# Mutations at the interface between a nanobody and a STAS domain protein

The target is a STAS domain-containing protein from Betaproteobacteria. Its site consists of helical surfaces and neighbouring loops, with both hydrophobic and polar side chains.

Target sequence: MAELVQFNVAERITEIANKWHVYGNVLVDNANLILNHSATFKMNGEIEVDFSGVDNVDTSALSLMLEWQRRAVAASCKIKFTNLPANLSSLADLYGIQDFIPLSFH

Starting nanobody (VHH) sequence: QWQLVESGGGLVQAGGSLRLSCTASGFTFSIYVMGWYRQTAGNEREWVALIRPGGGTIYADSVKGRFTISRDNAKNTVYLQMNSLKPEDTAVYYCTADYLDRARIELIHYWGQGTPVTVSS

All structures and binding changes are computed rather than measured, reflecting how a structure prediction rates each variant's interface. Numbering is sequential along each chain and follows no antibody scheme. Mutations are always in the nanobody, and each variant is made from and compared with the parent, the best design so far.

## CDR3 near target Y95

L107G removes a CDR3 side chain that rests against target Y95. The mutation is predicted to weaken binding greatly. No reliable placement of the nanobody emerges, which suggests that the leucine's bulk, or its restraint of the loop, matters.

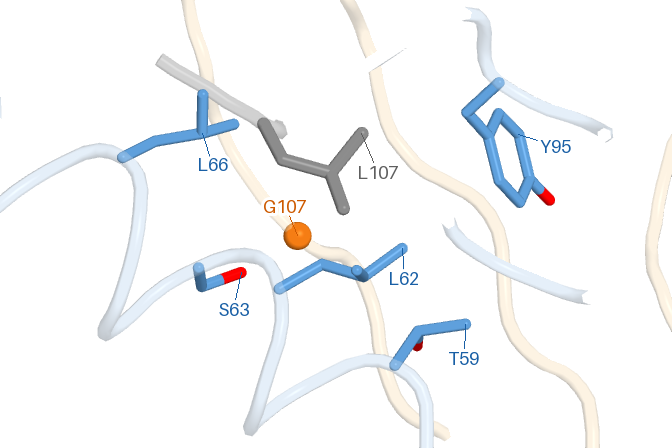
L107G near target T59, L62, S63, L66 and Y95, with the old side chain in gray, the new one in orange and the target's residues in blue. Here and below, any dashes link polar atoms that lie close in one sampled model; some don't hold up in repeat predictions, and the text doesn't count them.

L107V puts a shorter, branched side chain in place of the same leucine beside target Y95. The result is a predicted loss. Valine only grazes target T59, L62, S63 and L66, and framework hydrogen bonds to target T59 and D29 disappear, although one forms to N25. Valine is probably too short to reach the tyrosine.

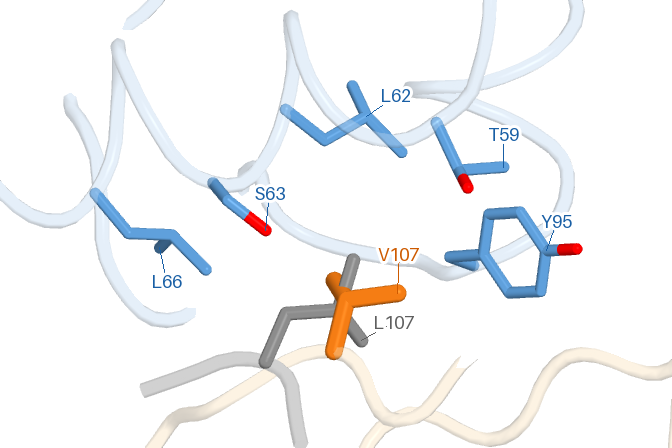
L107V with target T59, L62, S63, L66 and Y95.

## CDR2 near target D93 and L94

R52H/R104Q replaces two arginines. Binder R52 lies against target L94, hydrogen-bonds to the D93 and L94 backbone and forms a salt bridge with D93, while binder R104 skims target R70. The pair is predicted to be harmless but brings no gain, so the parent stays. H52 keeps only the L94 packing and Q104 remains peripheral, suggesting that the polar contacts of R52 are dispensable.

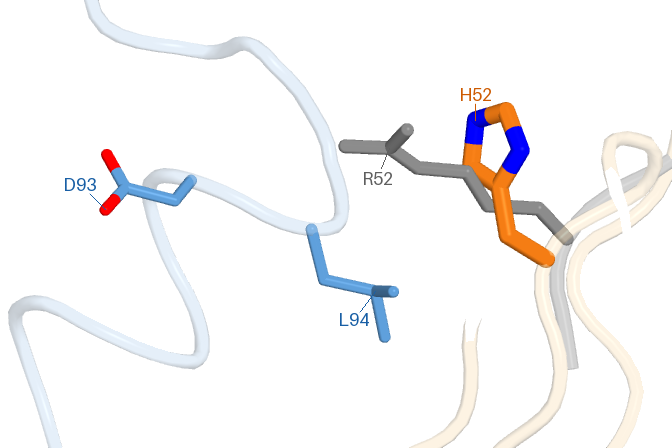
R52H beside target D93 and L94.

## CDR3 between target T59 and Y95

In D98L/R102M/H109N, the original aspartate touches and hydrogen-bonds to target Y95. The arginine pairs with target D99 and leans on F100, and the histidine meets target T59 and hydrogen-bonds to S63. A large predicted loss follows. The complex is too uncertain to assign contacts, and no single mutation can be blamed.

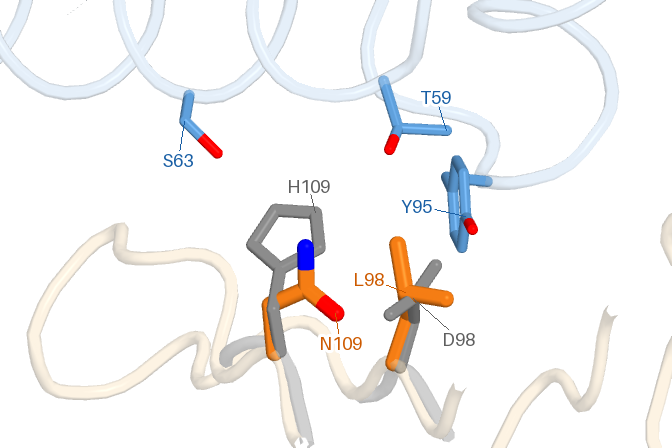
D98L and H109N with target T59, S63 and Y95.

D98H changes only the aspartate bonded to target Y95. It is predicted to strengthen binding, and this variant becomes the parent. Histidine keeps the hydrogen bond and packing with Y95 and also reaches target T59. Binder Y37 gains a bond to the T59 backbone, and binder L100 now meets Y95. The ring plausibly fills this space better while still offering the tyrosine a polar partner.

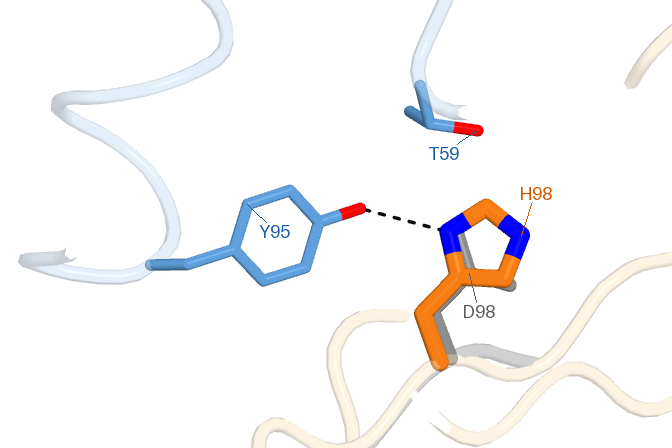
D98H with target T59 and Y95.

L107F enlarges the leucine next to target Y95 and is predicted to be harmful. Phenylalanine contacts target L62, S63, L66, Y95 and I97, but binder Y37 loses its hydrogen bonding to target T59 and its packing against V28. The ring may shift the framework, so that richer local packing comes at a cost elsewhere.

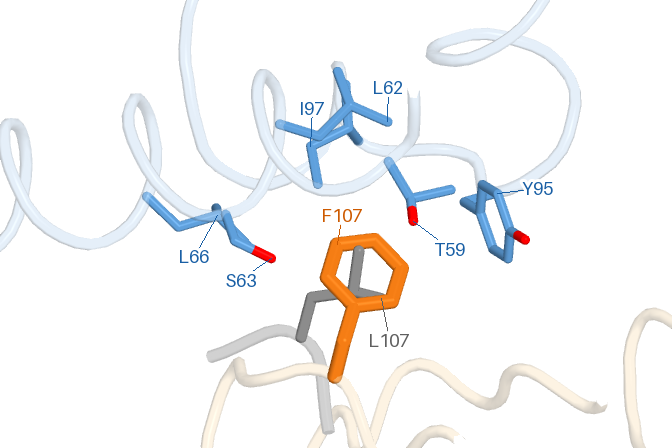
L107F among target T59, L62, S63, L66, Y95 and I97.

## The CDRs along target L91 to F100

R52Y/I58A/E106Q alters the arginine bonded to the target D93 and L94 backbone, an isoleucine lying on target L91 and L94, and a glutamate at the fringe of target L66 and R70. Binding is predicted to weaken sharply, and no dependable complex is obtained. Lost isoleucine packing is one possible cause, but this variant does not isolate it.

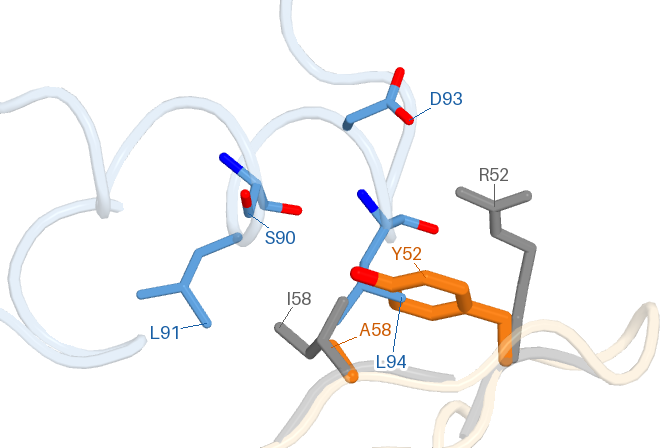
R52Y and I58A laid onto the parent's pose, with target S90, L91, D93 and L94.

V33T/R102L/R104K changes a CDR1 valine touching target Y95, along with two CDR3 arginines. In this parent, R102 bonds to the target Y95 backbone and rests on F100, and R104 brushes target R70. The combination is predicted to be very harmful. With the binding geometry unresolved, contacts offer no explanation.

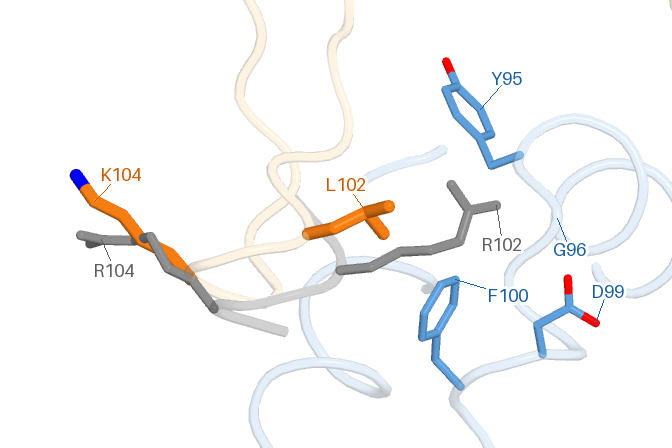
R102L and R104K with target Y95, G96, D99 and F100.

R52K keeps the positive charge of the arginine that bonds to the target D93 and L94 backbone. Predicted binding is essentially unchanged, and the parent retains R52. Like histidine, lysine preserves only the contact with L94, again implying that the backbone bonds add little.

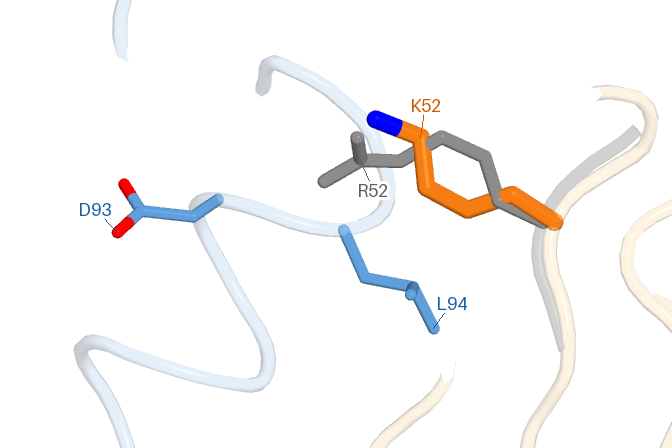
R52K beside target D93 and L94.

L100P/R102A replaces a leucine nestled against target Y95, I97 and F100, together with the arginine that contacts Y95 and F100. The predicted loss is large, and the nanobody cannot be placed with confidence. Proline may distort CDR3, and both mutations remove atoms that covered a hydrophobic patch.

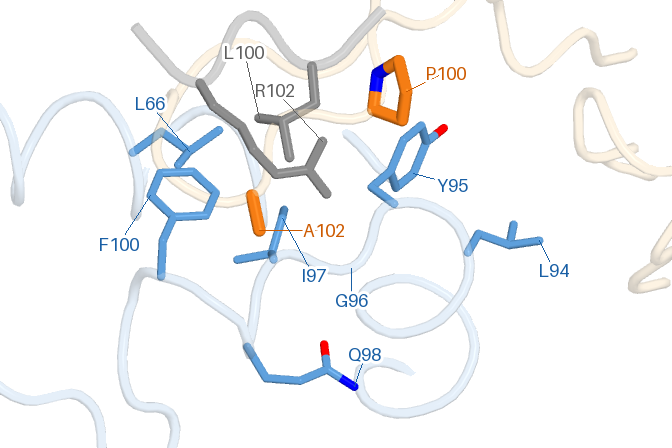
L100P and R102A laid onto the parent's pose, with target residues including L66, Y95, I97 and F100.

I58Q puts a polar amide where isoleucine covers target L91 and L94. This mutation alone is predicted to weaken binding greatly. Glutamine makes only glancing contact with target S90, L91 and L94, and binder L100 and R102 lose contacts with target Y95. The target's leucines appear to need a nonpolar partner.

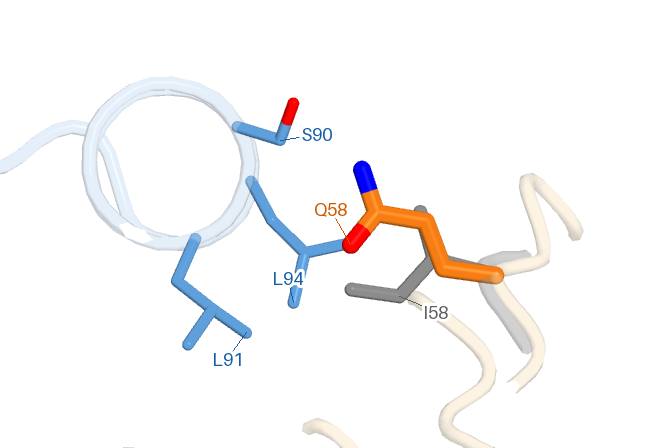
I58Q with target S90, L91 and L94.

## The target helix from T59 to V73 and its neighbours

I58T/R102E/I105G changes the same isoleucine, the arginine at target Y95 and F100, and binder I105, which touches target L66, R70 and F100 and bonds to R70 through its own backbone. The set is predicted to be very harmful and yields no trustworthy complex. Polarity at position 58 or a negative charge near target D99 could contribute.

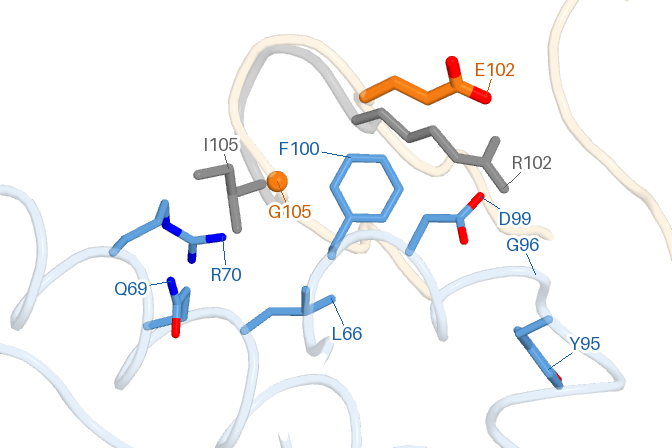
I105G and R102E with target residues including L66, R70, Y95, D99 and F100.

R102Y/H109Y substitutes tyrosines for the arginine at target Y95 and F100 and the histidine against target T59. The outcome is a large predicted loss. Y102 keeps the F100 packing without the Y95 bond, Y109 hydrogen-bonds to target T59, S60 and S63, and binder Y37 loses its bond to the T59 backbone. These contacts do not readily explain so large a loss.

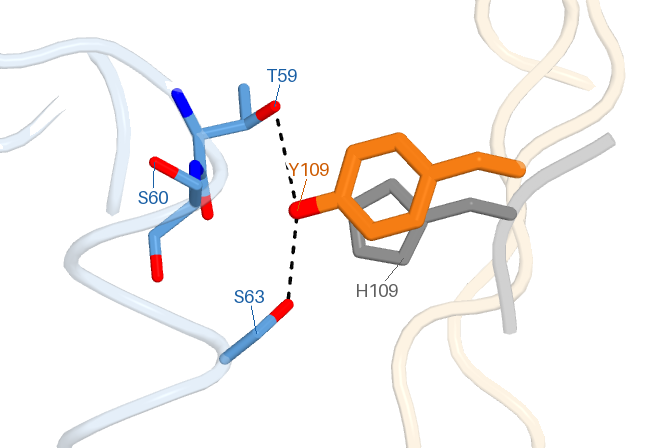
H109Y with target T59, S60 and S63.

V33I/H98D/I105G enlarges the valine on target Y95, reverts the histidine at target T59 and Y95, and removes the side chain on target L66, R70 and F100. The combination is predicted to be harmless, without improving on the parent, and is not carried forward. I33 and D98 both contact Y95, while G105 keeps only the backbone bond to R70. The larger residue at 33 might offset the lost packing, although the contacts do not show this.

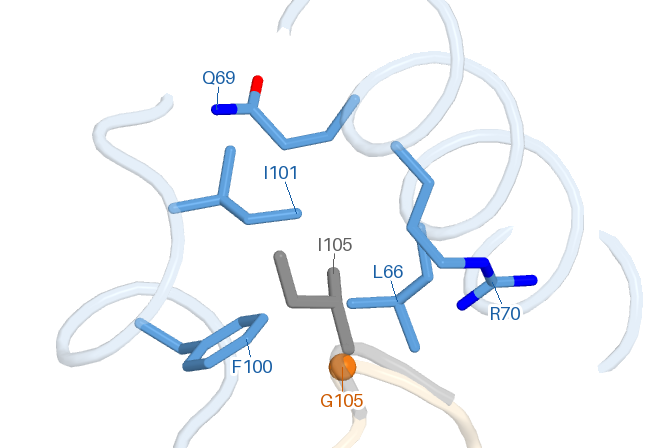
I105G with target L66, Q69, R70, F100 and I101.

R102I/R104Y/I105W replaces the arginine at target Y95 and F100, the arginine skimming target R70, and the isoleucine on target L66, R70 and F100. Together they give a predicted gain, and all three join H98 in the parent. I102 stays on F100, and Y104 hardly engages R70. W105 gives up the backbone bond and the F100 contact but spreads over target L66, Q69, R70 and I101. The broad indole may suit this surface, though its contribution is not isolated.

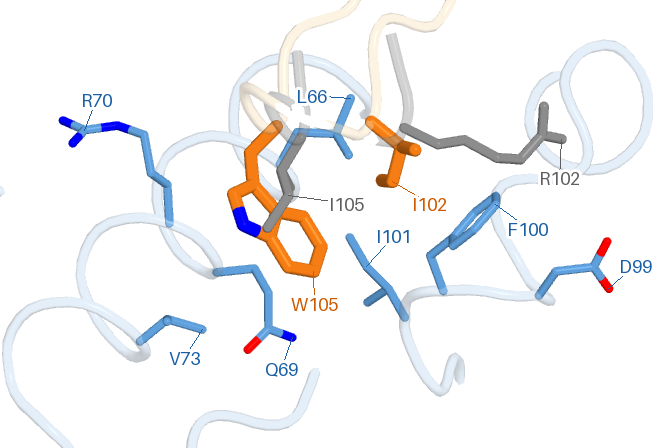
I105W and R102I with target L66, Q69, R70, V73, D99, F100 and I101.

## CDR1 near target L94 and Y95

I31N/V33F changes an isoleucine with no persistent target contact and the valine that now touches target L94 and Y95. The pair is predicted to be helpful and is kept. F33 lies against Y95, and N31 still has no stable partner. Binder L100 loses contact with target L66 and F100, as does binder W105 with target I101. Aromatic packing on the tyrosine is a plausible reason for the gain, but an indirect effect of N31 cannot be excluded.

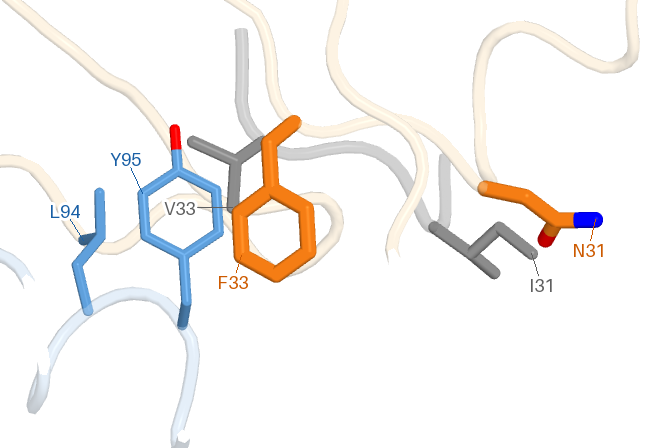
V33F and I31N with target L94 and Y95.

## The whole interface

The best design overall is I31N/V33F/D98H/R102I/R104Y/I105W, a combination predicted to strengthen binding greatly over the start, with a confidently modelled interface.

Final sequence: QWQLVESGGGLVQAGGSLRLSCTASGFTFSNYFMGWYRQTAGNEREWVALIRPGGGTIYADSVKGRFTISRDNAKNTVYLQMNSLKPEDTAVYYCTAHYLDIAYWELIHYWGQGTPVTVSS

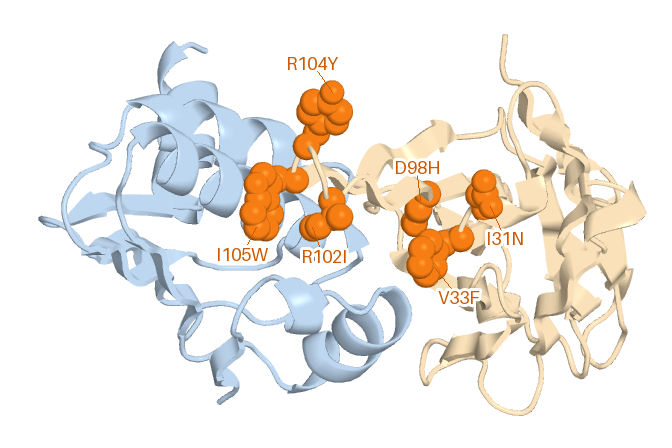
The final complex, with the target in pale blue, the nanobody in pale orange and side chains that differ from the start as orange spheres.

The predictions favor a binder that surrounds target Y95, using histidine at 98, leucine at 107 and, with less certain individual credit, phenylalanine at 33. They also favor a hydrophobic residue at binder position 58 against target L91 and L94. Binder I102 on target F100 and W105 across target L66, Q69 and R70 are supported as a set with Y104. Binder position 52 accepts arginine, lysine or histidine, each of which touches target L94.

The unmutated framework completes the modelled interface. Binder Y37 hydrogen-bonds to target D58 and T59, binder R45 forms a salt bridge with target D29, and binder W47 and W111 cover target D58, L91 and V28.

The predictions disfavor shrinking or enlarging binder L107 and making position 58 polar. Proline at 100, leucine at 98 and replacements of H109 are also suspect, although they appear only in combinations. Added contacts do not by themselves improve predicted binding, particularly when binder Y37 loses hydrogen bonding to target T59.